The starting design was a nanobody (VHH) set against a helical stretch of KptA, a putative RNA 2'-phosphotransferase from Nostoc. All three CDRs and part of the framework touched the target. Every structure and binding outcome described here came from computation, and none was tested by experiment.

Target sequence, possibly a single domain: MSDSRLVKISKYLSKYLRHTPDAIGIKLAPSGWVAVDELLTACAKNKFPISRQKLEAVVESNEKQRFSFDSTGTLIRANQGHSIKVDLQVSAQ

Starting nanobody: DVQLQASGGGSVQAGGSLRLSCVASQNILNFNVLGWYRQVPGSQRERVALIWDDGTFYAGSVEGRFTISRDNAKNSIYLQMNNLKPEDSAVYYCRAVNGRGYWGQGTQVTVSS

Backbone model:
């Protein structure tokens, strides 16, 4: 598949789910998870709106499996490749 | 509760064609992505074809030979398989995704040389 829009979305998501989530105002939970609705809202505010359908098409079609939904479909994460430290403030000790 | 019933499998000689159908128990407009996967015993399921409102995806091994389509009125998706090869032999599963993913029970395709 060579849909350039899905490639652009995949690259956009990789940047903010692996490297600079705070640049669009999201904060990752332990293991990199974020709420789908929070992500989509943040993307729209950052002038890059992504429909839920396009998000799911990116996740489902990605041959390298860069992203996953959780079992409920309400959380999403990049599966690996993070350059940021896990936010230790979510570890309630 | 989502049920997906796949049918249309069977035996065919190499070079032949088959058309798979999958009927969903609810309106397929409720799903964001629909598709077909296949599995050979002892291997993981592999992605064959996906469809959404404005796009499709095909695995490289089937591109140009297989076509995914849908009929919203019949709550169905289809896989037209042309120029079949023995390596296309597998159990074919339909899949529907709406945050969660759902699987059908599968239909066997056997291609003999």
């Amino acid at each position: 598949m060579s849909d350039s829009r899905l490639v652009k979305i995949s690259k956009y998501l990789s940047k903010y789910l692996r490297h600079t989530p705070d640049a669009i105002g999201i904060k990752l939970a332990p293991s990199g998870w974020v709420a789908v609705d929070e992500l989509l809202t943040a993307c729209a505010k950052n002038k890059f709106p992504i429909s839920r359908q396009k998000l799911e098409a990116v996740v489902e079609s990605n041959e390298k499996q860069r992203f996953s939904f959780d079992s409920t479909g309400t959380l999403i994460r990049a599966n690996q490749g993070h350059s940021i430290k896990v936010d230790l403030q979510v570890s309630a000790q | 509760d989502v049920q997906l019933q796949a049918s249309g499998g069977g035996s065919v000689q190499a070079g032949g064609s088959l058309r798979l159908s999958c009927v969903a128990s609810q309106n397929i407009l409720n799903f964001n992505v629909l598709g077909w996967y296949r599995q050979v015993p002892g291997s993981q399921r592999e992605r064959v074809a996906l469809i959404w409102d404005d796009g499709t995806f095909y695995a490289g091994s089937v591109e140009g030979r297989f076509t995914i389509s849908r009929d919203n009125a019949k709550n169905s998706i289809y896989l037209q398989m042309n120029n079949l090869k023995p390596e296309d032999s597998a159990v074919y599963y339909c899949r529907a995704v709406n945050g969660r993913g759902y699987w059908g029970q599968g239909t066997q395709v056997t291609v003999s040389s």

Residues are numbered sequentially along each chain, not by an antibody scheme. Target Glu60 was a hub, receiving a hydrogen bond from framework Tyr37 and a salt bridge from CDR3 Arg95. In CDR1, Asn32 hydrogen-bonded to target Gln53 and Glu56. In CDR2, Trp52 lay against target Leu6, Gln53 and Ala57, while Asp54 paired with target Lys54.

Each variant was made from the template, the best design so far, and compared with it. Below, residues belong to the nanobody unless marked as the target's.

## Variant 1: F57D/R95H

Phe57 in CDR2 rested against target Ser61 and Glu63, and Arg95 formed its salt bridge with target Glu60. Replacing both gave a predicted loss, with no reliable placement of the nanobody. The pair removed a positive charge and added a negative one facing an acidic surface, a plausible cost, although neither mutation could be blamed individually.

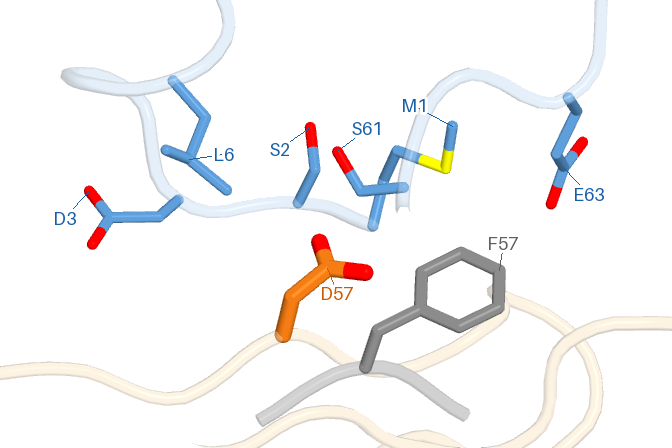
F57D is shown near target Ser61 and Glu63, with the old side chain gray, the new one orange and target residues blue. In every panel, a dashed line is a polar contact in that particular model; the discussion ignores those that don't recur across predictions.

## Variant 2: G55K

Gly55 in CDR2 had no consistent contact with the target. With lysine there, predicted affinity fell, and the binding pose became uncertain. No lost contact explained this, but a long cationic side chain may have been unwelcome near target Arg5 and Lys54.

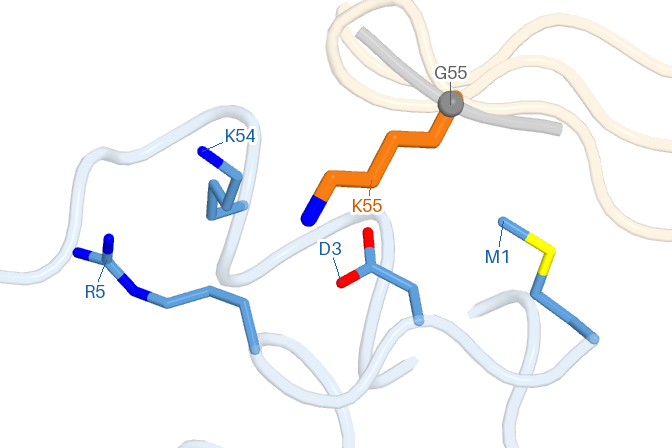
G55K is laid onto the template's pose, beside target Met1, Asp3, Arg5 and Lys54.

## Variant 3: N32L/G99S

Asn32 hydrogen-bonded to target Gln53 and Glu56, and Gly99 in CDR3 bonded to the same glutamate through its backbone. The variant was predicted to bind more weakly and yielded no trustworthy pose. Leucine lacks asparagine's hydrogen-bonding amide, and serine might have disturbed the CDR3 backbone; either could have been responsible.

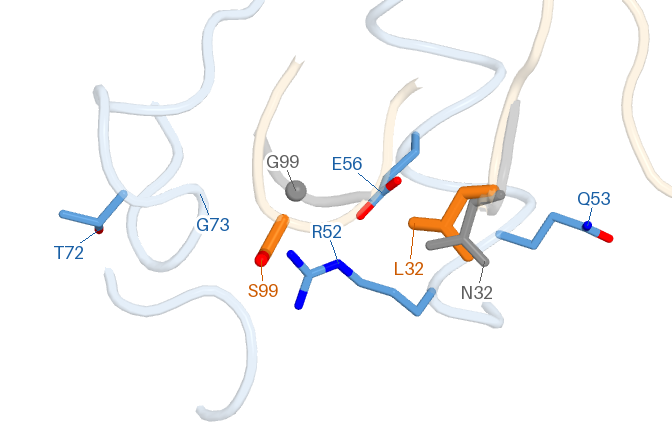
N32L/G99S is superimposed on the template's pose, near target Arg52, Gln53, Glu56 and Thr72.

## Variant 4: L29S

Leu29 belonged to CDR1 but did not engage the target. Predicted affinity was essentially unchanged with serine, and the template was kept. Ser29 made no lasting contact either, suggesting that this position contributed little.

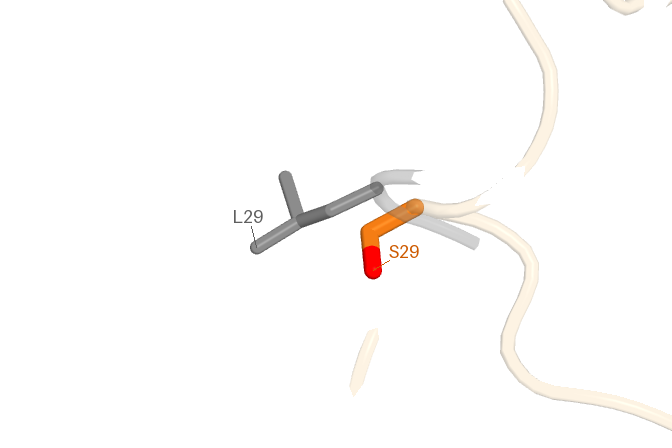
L29S is shown, with no target residue near enough to draw.

## Variant 5: Y58P

Tyr58, at the end of CDR2, had no regular partner on the target. Proline brought a predicted loss and left the pose unresolved. Because proline restricts the backbone and lacks an amide hydrogen, it may have distorted the segment supporting neighboring contact residues.

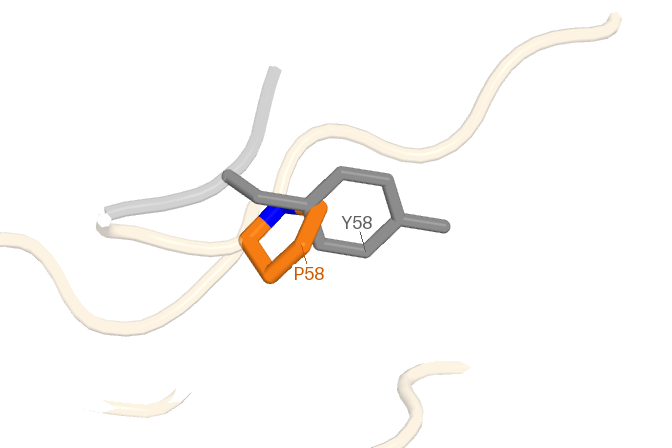
Y58P appears without any target residue in drawing range.

## Variant 6: Y58F

This mutation removed only the hydroxyl from the same noncontacting tyrosine. Predicted affinity stayed about level, so the template stood. Phe58 just grazed target Met1. The hydroxyl appeared dispensable, and the contrast with proline suggested that the ring or an ordinary backbone mattered more.

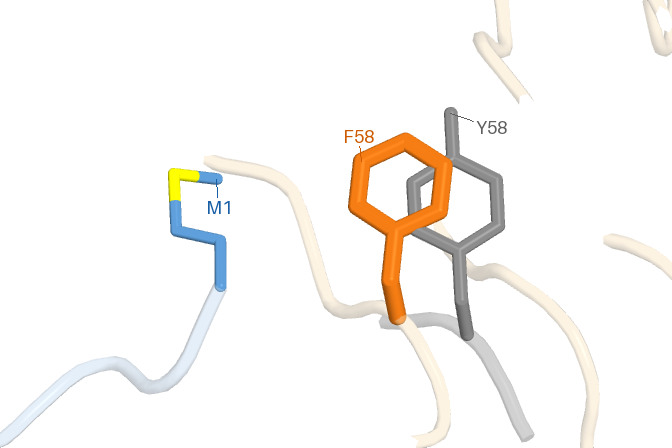
Y58F is shown beside target Met1.

## Variant 7: F57A/V97R/R100K

Phe57 lay against target Ser61 and Glu63. In CDR3, Val97 packed against target Glu60, and Arg100 brushed target Ser71 and Gly73. Together the mutations produced a predicted gain, and this variant became the template.

Arg97 formed a salt bridge with target Glu60 and lay along target Glu56 and Phe69. Lys100 rested on target Thr72, while Ala57 kept only marginal contact with target Ser61. Arginine's reach and charge suited the acidic helix face, making V97R an attractive explanation, but its share was not isolated.

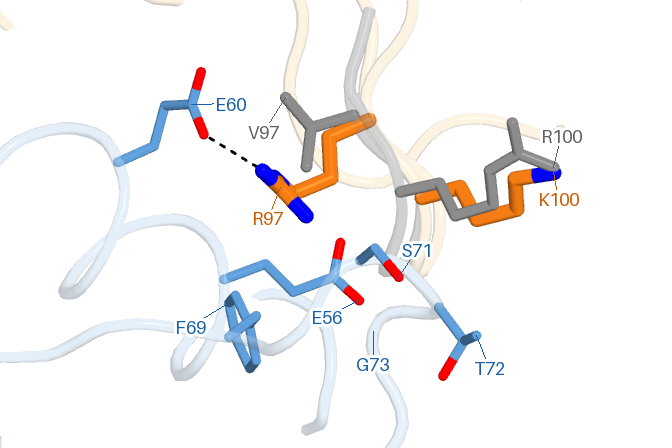
V97R and R100K are shown among target Glu56, Glu60, Phe69 and Thr72.

## Variant 8: G99Y

Gly99 hydrogen-bonded through its backbone to target Glu56. Tyrosine caused a large predicted loss, and no dependable pose emerged. The loop probably needed glycine's small size or conformational freedom to bring its backbone so close, which would also fit the earlier result involving G99S.

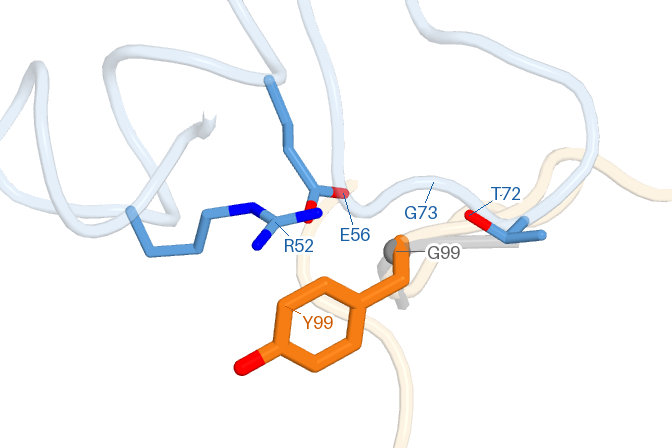
G99Y is shown near target Arg52, Glu56, Thr72 and Gly73.

## Variant 9: G55N

Gly55 still lacked a steady target contact when asparagine was tried. There was no appreciable predicted change, and the mutation was not kept. Asn55 found no partner. Elsewhere, Trp52 and Asp53 lost contact with target Gln53, while Arg97 gained packing against target Glu60. Glycine was evidently not essential here, so lysine's length or charge was the likelier problem earlier.

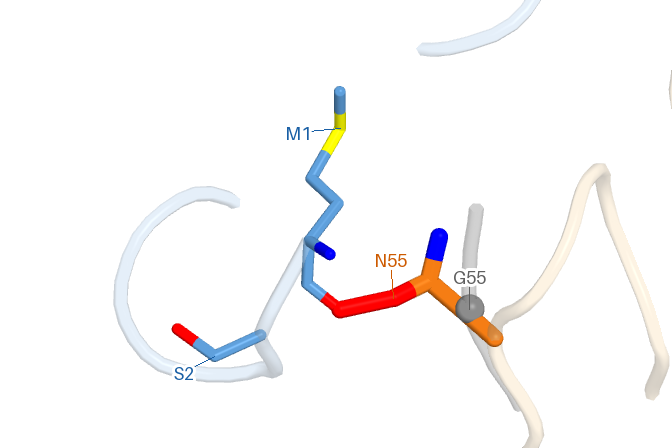
G55N is shown with target Met1 and Ser2.

## Variant 10: D53P

Asp53 in CDR2 both packed against and hydrogen-bonded to target Gln53. The proline variant was predicted to bind about as tightly, leaving the template in place. Pro53 preserved the packing without the hydrogen bond. That bond may have been worth little, or a stiffer loop may have compensated.

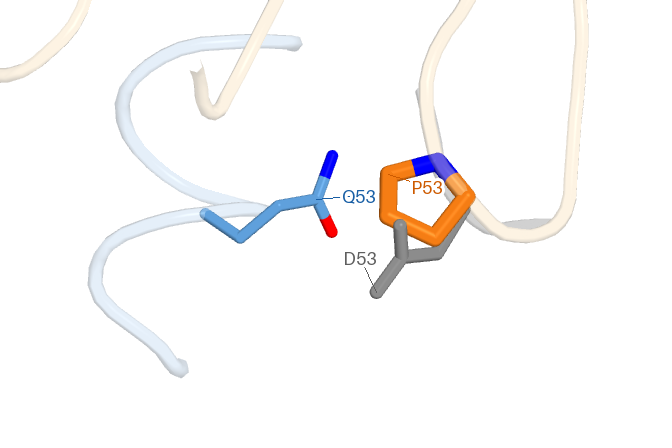
D53P is shown next to target Gln53.

## Variant 11: N32W/T56M/K100D

Asn32 bonded to target Gln53 and Glu56, Thr56 in CDR2 had no stable contact, and Lys100 leaned on target Thr72. Predicted affinity fell sharply, and the complex could not be modelled with confidence. Tryptophan may have crowded a snug polar site, and aspartate reversed a charge on the loop facing the target's glutamates. The individual effects could not be separated.

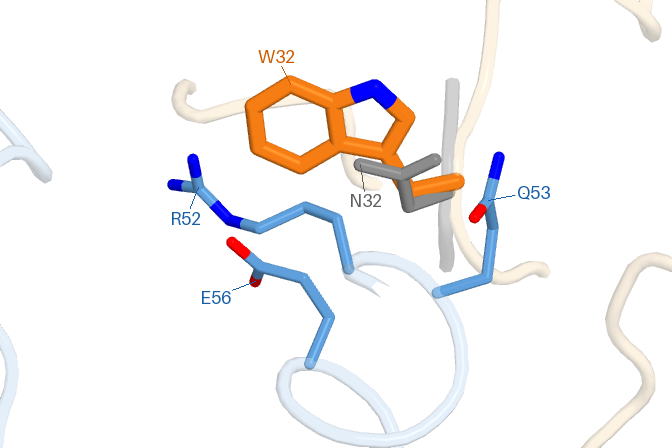
N32W is shown with target Arg52, Gln53 and Glu56.

## Variant 12: V33L/W52L

Val33 in CDR1 sat against target Glu56, Ala57 and Glu60, while Trp52 covered target Leu6, Gln53 and Ala57. With leucine at both positions, predicted affinity was lower.

The pose shifted. Leu33 kept valine's partners, but Leu52 only skimmed target Arg5, Gln53 and Ala57. Tyr37 lost its hydrogen bond to target Glu60, and Asn32 its backbone bond to target Gln53. New contacts, including a bond from Asp53 to target Ser51, apparently did not compensate. Removing the broad indole ring may have let the nanobody slide.

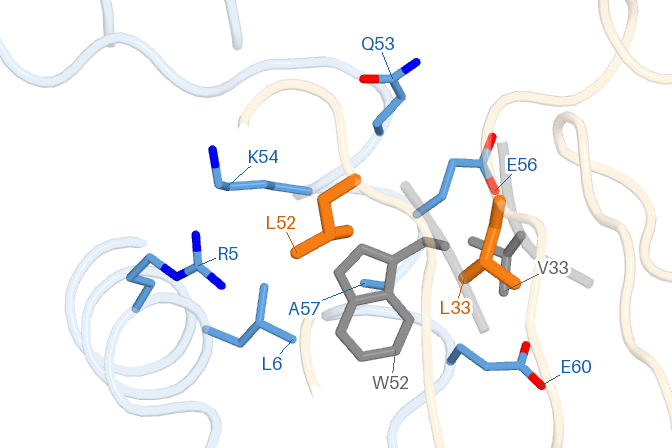
V33L/W52L is shown with target residues including Leu6, Gln53, Ala57 and Glu60.

## Variant 13: G55S/R97S

Gly55 was out of steady contact, whereas Arg97 paired with target Glu60 and packed against target Glu56 and Phe69. The variant was predicted to bind far more weakly, with no credible pose. Serine supplies neither arginine's reach nor its charge. Since position 55 had tolerated asparagine, R97S was the likelier cause, though it was not tested alone.

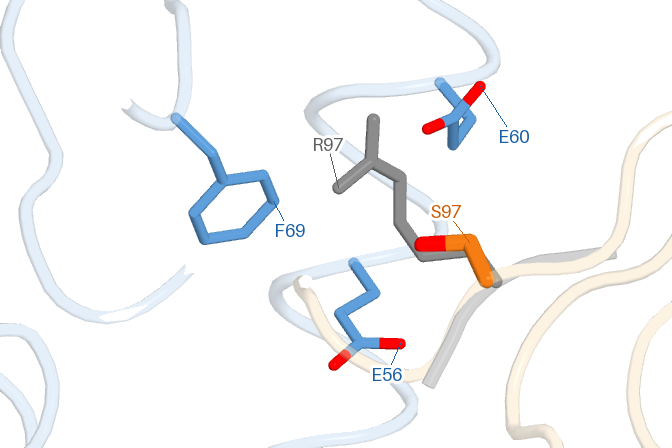
R97S is shown with target Glu56, Glu60 and Phe69.

## Variant 14: W52L

Here the tryptophan lying on target Leu6, Gln53 and Ala57 was replaced by itself. The result was a predicted loss, and the nanobody's position was uncertain. Hydrophobic character alone therefore seemed insufficient: leucine was probably too small to span this patch.

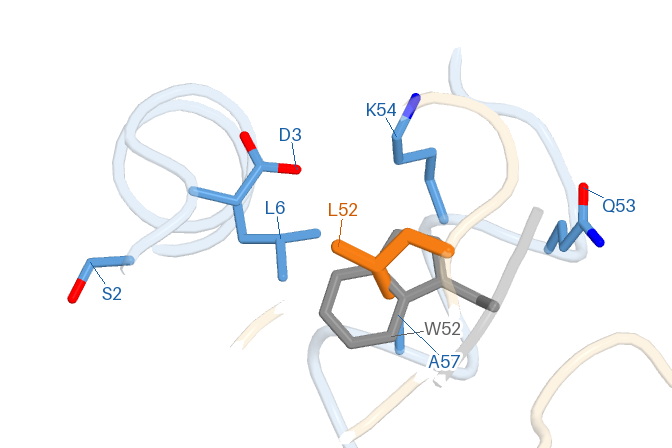
W52L is shown with target residues including Leu6, Gln53 and Ala57.

## Variant 15: L29S/R95H

Leu29 remained away from the interface, and Arg95 shared target Glu60 with Arg97, each forming a salt bridge. Predicted affinity rose, and both mutations entered the template.

His95 hydrogen-bonded to and packed against target Glu60, while Ser29 still had no partner. Val33 lost its contact with that glutamate, and Gly60 gained a backbone bond to target Glu63. L29S had been neutral on the earlier template, which pointed toward R95H. Unlike in variant 1, Arg97 was present to supply the salt bridge, perhaps allowing a compact hydrogen-bonding residue to fit better than a second arginine.

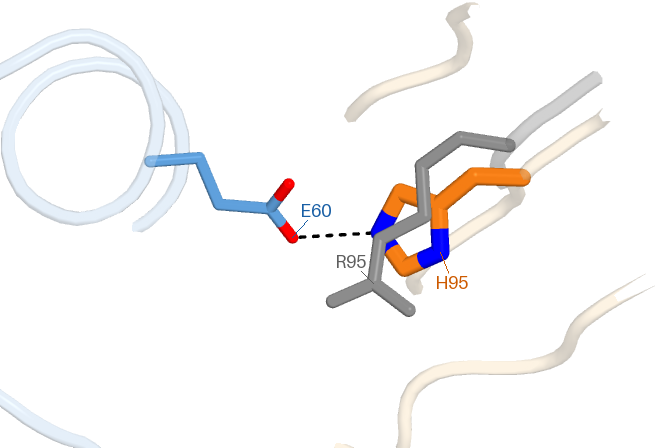
R95H is shown beside target Glu60.

## Variant 16: A57D

Ala57 made only glancing contact with target Met1 and Ser61. With aspartate, the nanobody was predicted to bind more tightly, and the mutation was kept. Asp57 packed against target Ser61, although the bond from Gly60 to target Glu63 disappeared. Fuller contact with the serine may have helped.

Asp57 and His95 were the very pair that had given a predicted loss in variant 1. The surrounding sequence had changed, with Arg97 the most plausible reason for the difference.

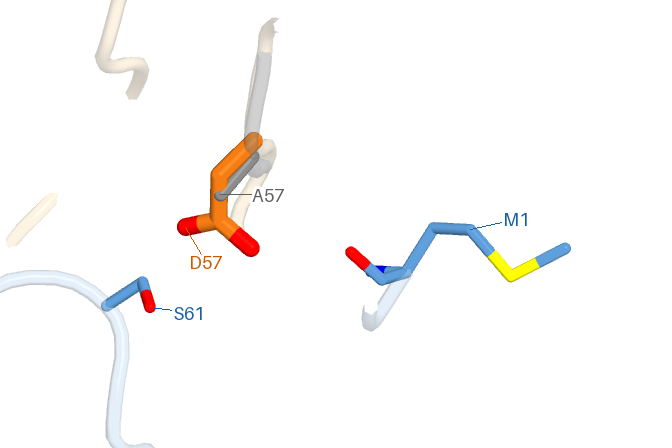
A57D is shown with target Met1 and Ser61.

## The resulting design

Variant 16 was the best overall, carrying L29S/F57D/R95H/V97R/R100K relative to the start. Its predicted affinity was much higher, and its interface was modelled with confidence.

Final nanobody: DVQLQASGGGSVQAGGSLRLSCVASQNISNFNVLGWYRQVPGSQRERVALIWDDGTDYAGSVEGRFTISRDNAKNSIYLQMNNLKPEDSAVYYCHARNGKGYWGQGTQVTVSS

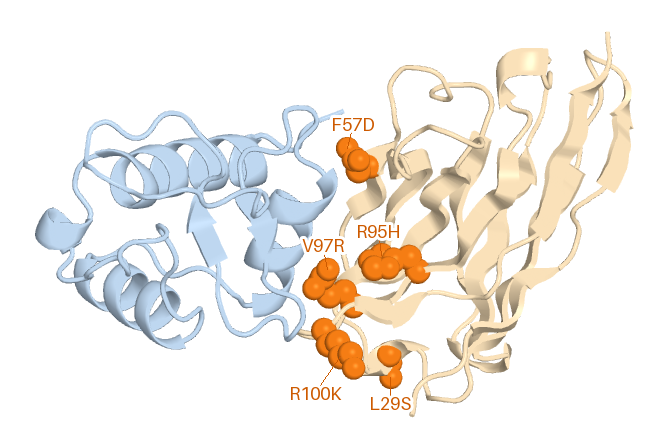
The whole final complex is shown with the target pale blue, the nanobody pale orange and side chains differing from the start as orange spheres.

## What the predictions favored

The predictions favored a binder that met the target's Glu56 and Glu60 with positive charge and hydrogen-bond donors. Arg97 supplied the salt bridge and reached target Phe69, while His95 and Tyr37 bonded to target Glu60. Asn32 and the backbone of Gly99 engaged target Glu56, calling for a compact polar side chain at position 32 and glycine at 99.

The target's Leu6, Gln53 and Ala57 patch suited the large aromatic Trp52. Target Ser61 was contacted by Arg47, Leu50 and Asp57, the last preferred over alanine in the final background. Val33 and the salt bridge from Asp54 to target Lys54 persisted, though neither was probed alone. Positions 29 and 53 tolerated the changes tried.

The changes to avoid, by these predictions, were shrinking Trp52, adding bulk at 99, and placing lysine at 55 or proline at 58. Combinations that put hydrophobic residues at 32 or removed arginine from 97 were also disfavored. The acidic helix face appeared to need a well-placed arginine, and with one at 97, position 95 was free to take a smaller polar residue.